Changing a minibinder against a YbhB/YbcL family protein

The starting design is a 70-residue helical minibinder that rests its second and third helices against a YbhB/YbcL family Raf kinase inhibitor-like protein from Streptacidiphilus. All structures and binding outcomes here come from computation, not experiment.

Target sequence: MHRTTVRTAALVAPLLALAGCGSSSAPAQSSTPAAITLTSSAFADSQTIPTQYTCSGTGTIPPLSWTGVPKDTAWLALYMEDTSAADLTHWYTVEIPAGTTGVTEGQQPQGHIVTTYLPPCPEGGTEDDYVFTVYALPKGYSPTKIGKVIAFDPTGLHAHAIGEGTLTGTFYRKP

Starting binder: ESEEERDKRTYNEYAPIARARYEEWKGLPTEEFKKRMRDFQQEVVDAIDSNKVIQDLTVLLKKYAKLGDQ

On binder helix 2, K34 forms a salt bridge with target D87, R38 lies against target D87 and L88, Q41 hydrogen-bonds to the backbone of target T89, and V45 meets target T115. On helix 3, I54 and T58 touch target L118, V59 touches target C121, and A65 sits by target A85 and A86. Binder K62 pairs with target D82 and D128 amid a web of hydrogen bonds, and binder K66 also pairs with D128.

Every change is made in the binder. Each mutant is built from and compared with the reference, the best design so far.

Does K66R make this a better binder? Yes, the prediction says it does. The lysine on helix 3 formed a salt bridge with target D128. Arginine keeps that, adds one to target E123, and hydrogen-bonds to target T126. Its broad, charged tip probably suits a patch with several acceptors. Binder Q55 also gains contact with target C121, and binder L61 with target L88. This mutant becomes the reference.

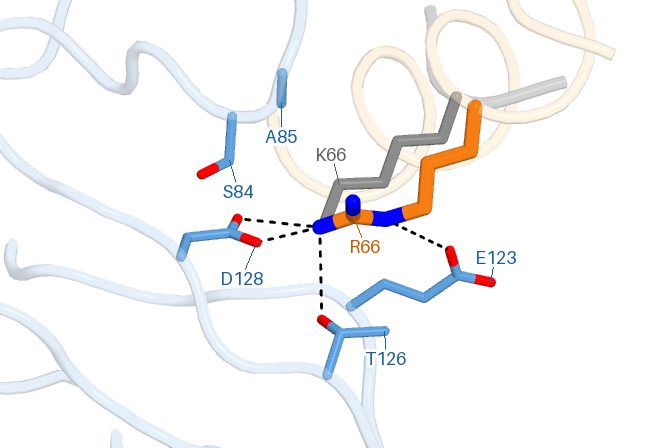
K66R, with the old side chain in gray, the new one in orange, and target residues including E123, T126 and D128 in blue. Throughout, dashed lines are the polar contacts of just the one model drawn; the text follows the consensus of the predictions, so the two can differ.

Is the binder worse after R19E/V44L/G68R? No, it is predicted to bind better. These positions, one on each helix, make no lasting contact with the target before or after. Elsewhere, binder Q55 gains target L118 and binder A65 loses target A85. Replacing glycine could steady helix 3, but the contacts offer no clear explanation and no single change can take the credit. All three join K66R in the reference.

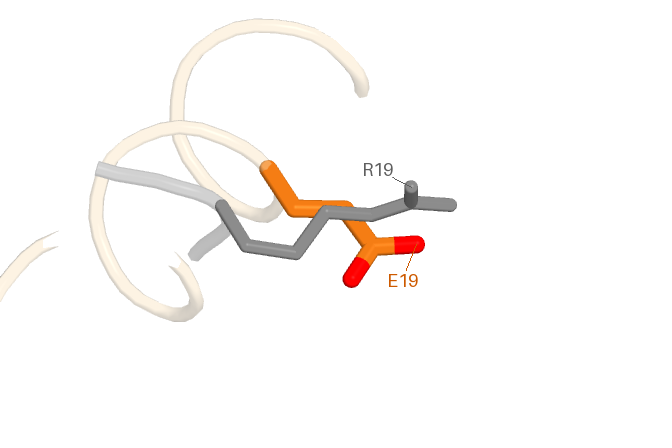
R19E, with no target residue near enough to be drawn.

Does K63L do anything to binding? Yes, it weakens predicted binding. Both lysine and leucine touch target E123 from helix 3, but leucine offers that acid no positive charge, which may be the cost. Farther away, binder N51 loses its hydrogen bond to target T116, and binder Q55 loses its bond to the backbone of target P119. The reference keeps K63.

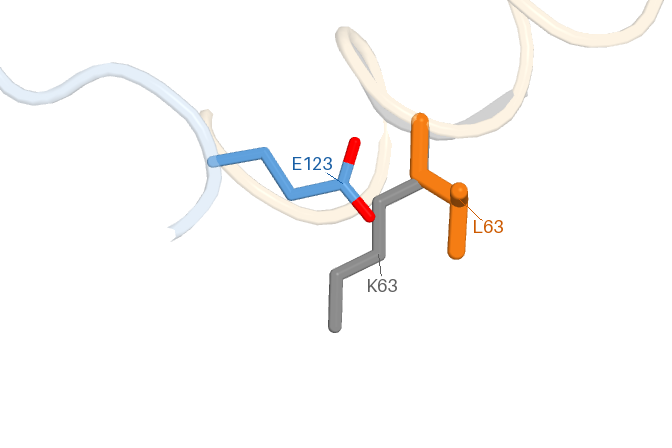
K63L beside target E123.

Does the A65G mutant gain or lose affinity? It loses a great deal of predicted affinity. Alanine only brushes target A86, and glycine makes no stable contact. Binder Q55 also lets go of target L118, and binder L61 of target L88. So small a contact hardly explains the loss; more likely, flexible glycine loosens the helix between binder K62 and R66. Alanine stays.

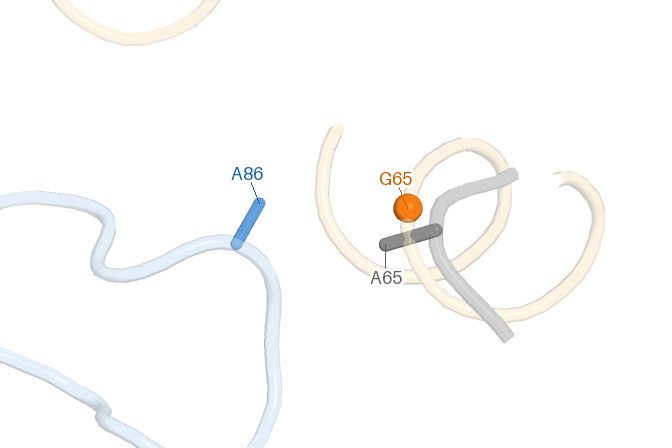
A65G next to target A86.

Does R66Y improve the binder? No, the modelled binder is worse. Tyrosine lies against target A85, E123 and D128 and hydrogen-bonds to D128, but a neutral ring cannot replace arginine's salt bridges. Binder Q55 loses its hold on target L118, P119 and C121 as well. Charge seems to matter more than bulk here, and R66 stays.

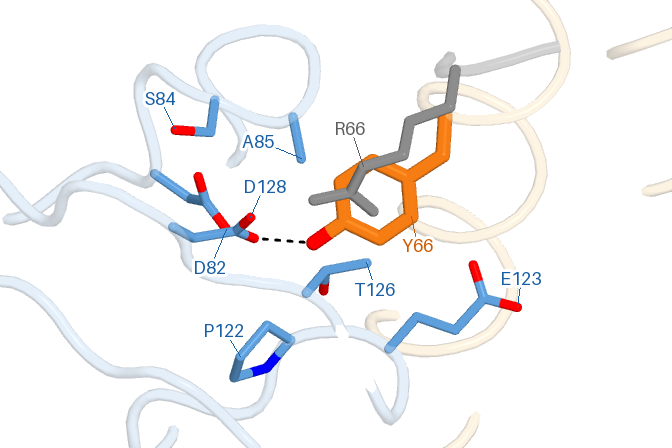
R66Y among target residues including A85, E123, T126 and D128.

Is the binder worse than the reference after M37S/K63R/R66Y? Yes, it is expected to bind worse. On helix 2, S37 grazes target L88 much as methionine did, and now target A86 too. R63 gains a salt bridge to target E123, but Y66 again gives up those to target E123 and D128. A neighboring charge apparently does not make up for R66, though the separate effects are unknown. None is kept.

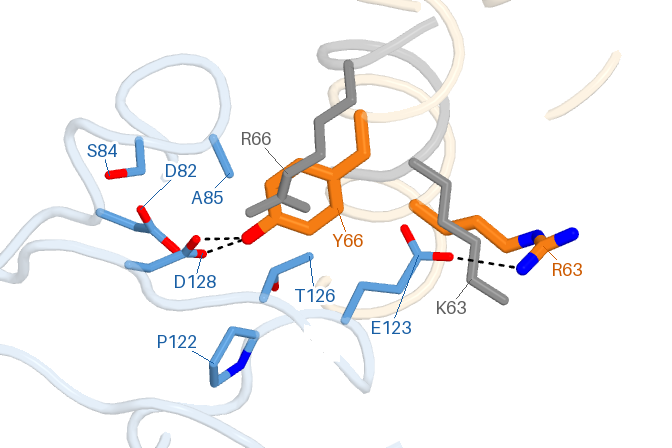
R66Y and K63R near target residues including E123, T126 and D128.

Does Y14F have any effect on binding? Not really, it is computed to be neutral. The change removes a hydroxyl from helix 1 while keeping the ring, and neither residue holds a contact with the target. The reference stands.

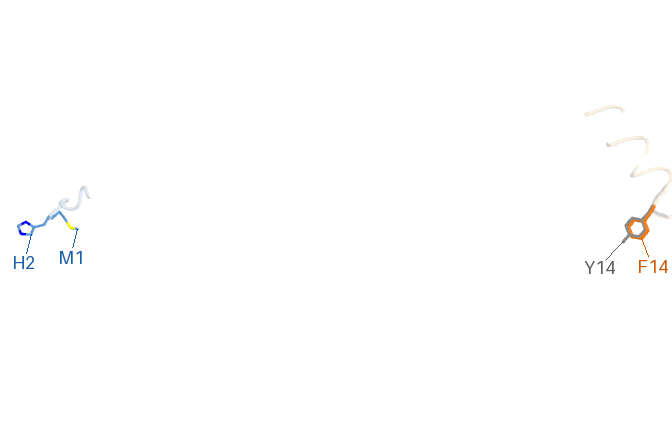
Y14F, with target M1 and H2 drawn.

Does I54M/V59T/K63V gain or lose affinity? It loses affinity in the prediction. Along helix 3, M54 only skims target L118, where isoleucine sat snugly. T59 trades valine's nonpolar contact with target C121 for a hydrogen bond to its backbone, and V63 still touches target E123, without a charge. Binder Q55 also loses its bond to target P119. Looser packing and lost charge may both contribute, and the mutant is dropped.

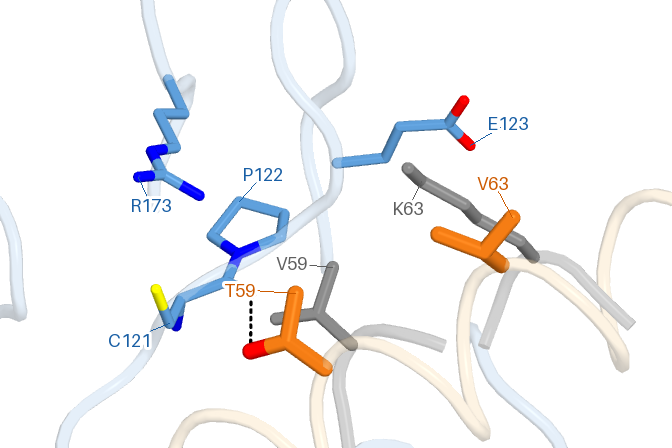
V59T and K63V beside target C121, P122, E123 and R173.

Does K34W/Q55V/L61W make a better binder? No, a far worse one is predicted, and it shifts on the target. W34 gives up the salt bridge to target D87 and just reaches target A86. V55 retains target C121 but loses L118, and its side chain cannot hydrogen-bond to target P119. W61 loses leucine's contact with target L88, perhaps because the ring is too large. With the damage spread over both helices, no one change can be blamed. The reference is unchanged.

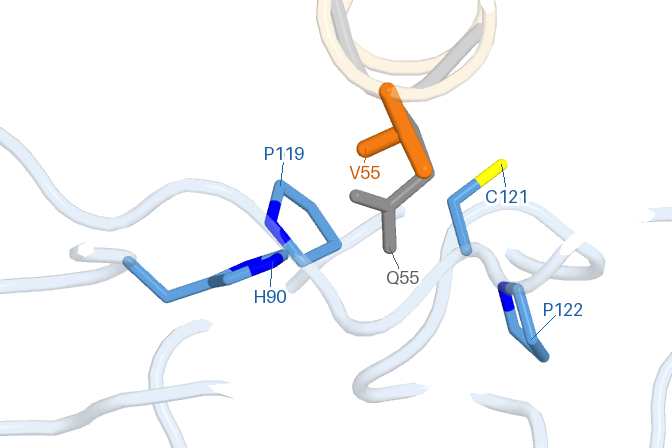
Q55V near target H90, P119, C121 and P122, with the old binder laid onto the new pose.

Is the binder worse after R66D? Yes, its predicted binding is far worse. Aspartate loses the salt bridges and the bond to target T126, and places a negative charge near target E123. Binder Q55 again slips off the target loop. The order arginine, then tyrosine, then aspartate fits an acidic patch that rewards positive charge and repels negative charge. R66 remains.

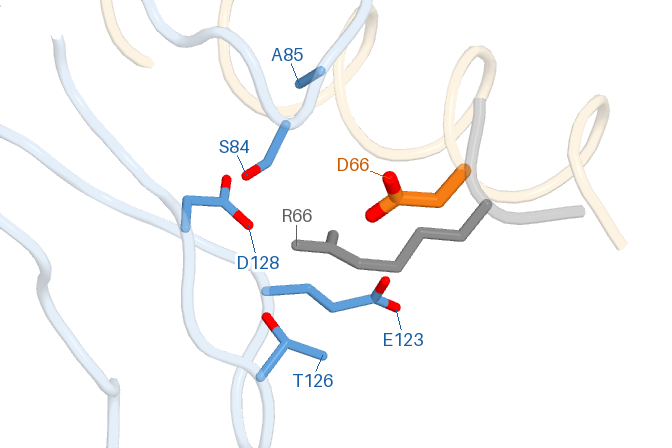
R66D facing target residues including E123, T126 and D128.

Does Y14F/K34E/R38W do anything to binding? Yes, it greatly weakens modelled binding, and the binder cannot be placed reliably. In the reference, K34 and R38 both meet target D87. Swapping them for an acid and a bulky ring plausibly spoils that match. Since Y14F was neutral alone, suspicion falls on this pair, although the new contacts are unknown. The mutant is set aside.

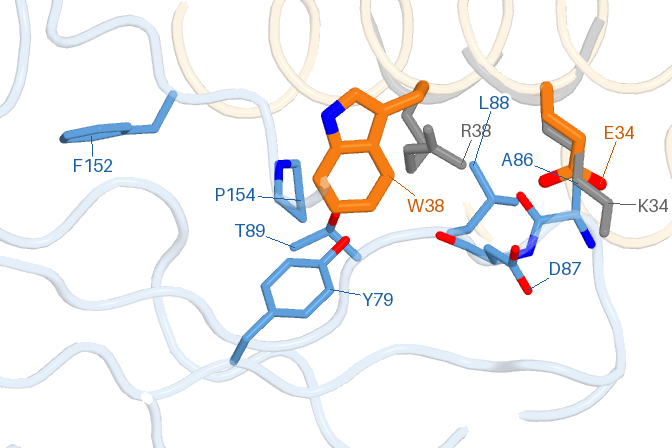
R38W and K34E near target A86, D87, L88 and F152, with the mutant laid onto the earlier design's pose.

Does N51R gain or lose affinity? Neither, according to the prediction. Asparagine, early in helix 3, hydrogen-bonds to target T116, while arginine instead lies along target T116 and L118. The new contact may offset the lost bond, or the bond may be worth little. The reference keeps N51.

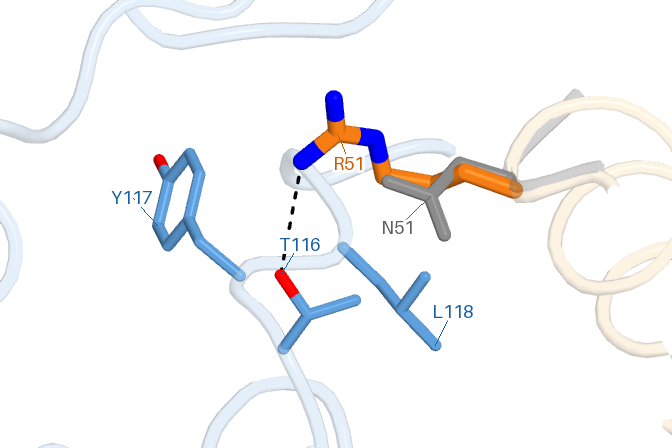
N51R alongside target T116, Y117 and L118.

Does D39P/A47H/N51D make the binder better? No, it is computed to be far worse. D51 preserves the hydrogen bond to target T116, and positions 39 and 47 stay off the target, although binder L61 loses target L88. The contacts explain little. Proline lacks the backbone NH that a helix needs, so distortion of helix 2 by P39 is a reasonable but untested guess. Nothing is carried forward.

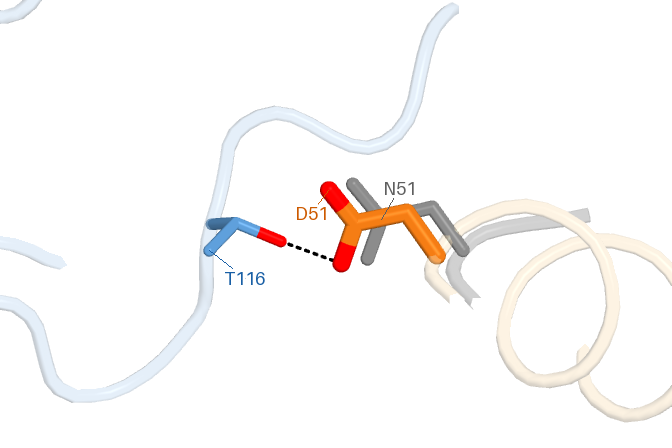
N51D beside target T116.

Is the binder worse after M37R/K63R/A65P? Yes, predicted binding is far worse, with no trustworthy placement on the target. In the reference, M37 lightly touches target L88, K63 meets target E123 and A65 brushes target A86. Proline at 65 could disrupt helix 3, echoing the glycine result, but a long, charged R37 beside target L88 could also hurt. The reference holds.

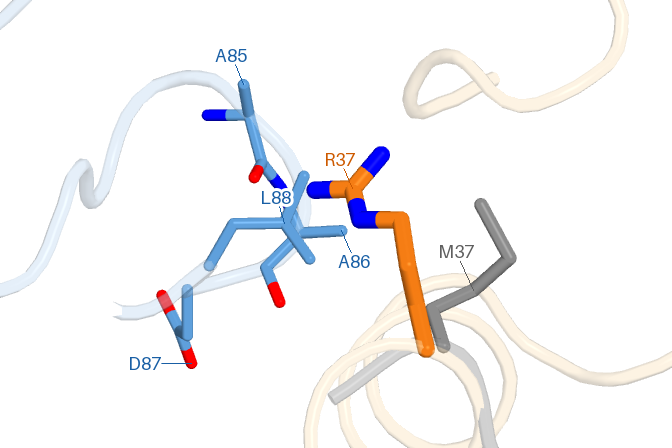
M37R near target A85, A86, D87 and L88, with the mutant laid onto the earlier design's pose.

Does K34F/D39E/T58R affect binding? Yes, it sharply weakens predicted binding and leaves the binder's position uncertain. Phenylalanine cannot form K34's salt bridge to target D87, and D39E is a mild swap away from the target. T58 sits in light contact with target L88, H90 and L118, where arginine may lack room. The causes cannot be separated, and none of the changes is kept.

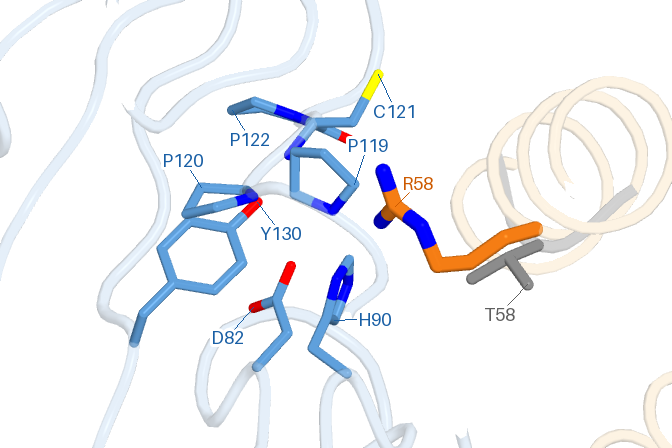
T58R near target residues including D82, H90, P119 and Y130, with the mutant laid onto the earlier design's pose.

Does E13K/E19K/W25F gain or lose affinity? Neither, as predicted affinity is about the same. All three positions lie on helix 1 and stay clear of the target. The added positive charge brings no evident benefit, presumably because it is too far from the target's acids. The reference does not change.

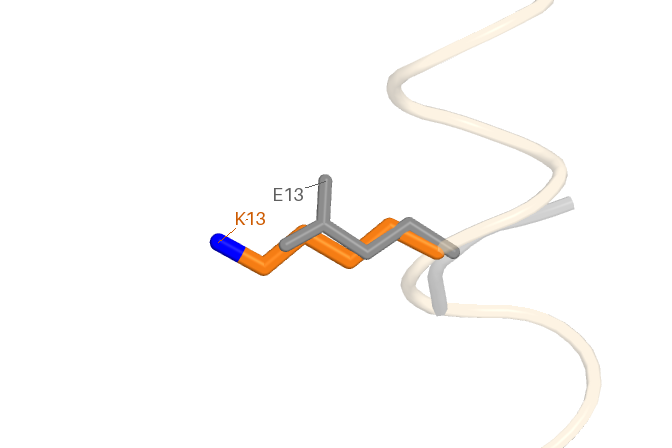
E13K, with no target residue within drawing range.

Does Q41L/E43N/L61T give a better binder? No, the expected result is far worse. L41 still meets target L88 but loses target T89, including glutamine's hydrogen bond to its backbone. The smaller, more polar T61 also still meets L88, and position 43 stays out of contact. Binder N51 and Q55 lose their hydrogen bonds too. The missing bond to T89 is one plausible cause, though it is not tested alone. The mutant is discarded.

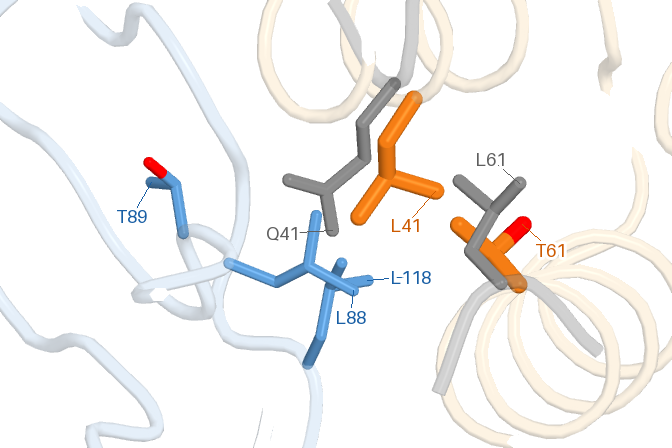
Q41L and L61T with target L88, T89 and L118.

Is the binder worse after T58F? Yes, it is predicted to bind far worse. Phenylalanine presses against target L118, while threonine only lightly touched target L88, H90 and L118. Binder V59 and A65 pick up contacts, but binder N51 and Q55 lose their bonds to target T116 and P119. The ring probably props helix 3 out of place, consistent with the mutant carrying T58R. T58 stays.

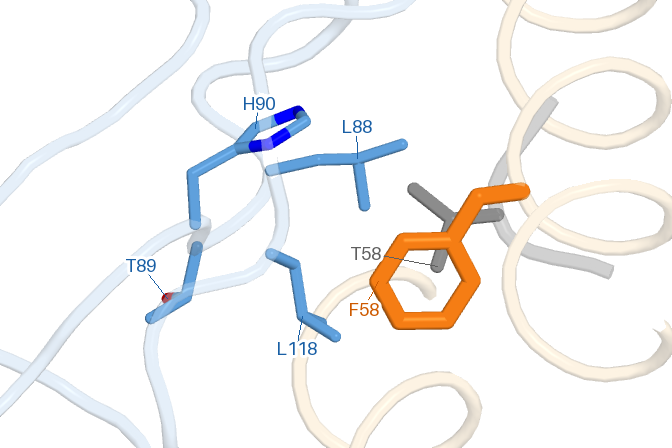
T58F among target L88, T89, H90 and L118.

The best design overall is K66R/R19E/V44L/G68R, which is predicted to bind better than the start and has a confidently modelled interface.

Final binder: ESEEERDKRTYNEYAPIAEARYEEWKGLPTEEFKKRMRDFQQELVDAIDSNKVIQDLTVLLKKYARLRDQ

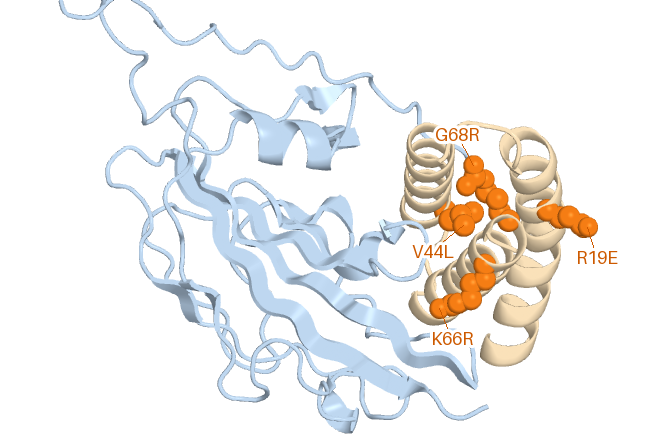
The final complex, with the target in pale blue, the binder in pale orange, and side chains that differ from the start as orange spheres.

Against this target, the predictions favor positive charge placed directly at its acids. The clearest case is arginine at binder position 66, spanning target E123 and D128. Lysine is preferred to leucine at binder 63. Binder K34 and R38 by target D87 also look worth keeping, though they change only in combinations. Binder K62, never varied, pairs with target D82 and hydrogen-bonds to target H90, Y130 and the C121 backbone.

Between the charged patches, the favored design uses glutamines at binder 41 and 55 to reach the backbone of target T89 and P119; the latter bond disappears in many weaker mutants. Moderate nonpolar side chains at binder 54, 59 and 61 cover target L118, C121 and L88, respectively. Binder 58 appears to need a small residue such as threonine, and 65 a helix former such as alanine, while 51 and the tested helix 1 positions are more forgiving.

The predictions argue against acids facing the target's acids, bulk at binder 58, glycine at 65 and, less certainly, proline in either contacting helix.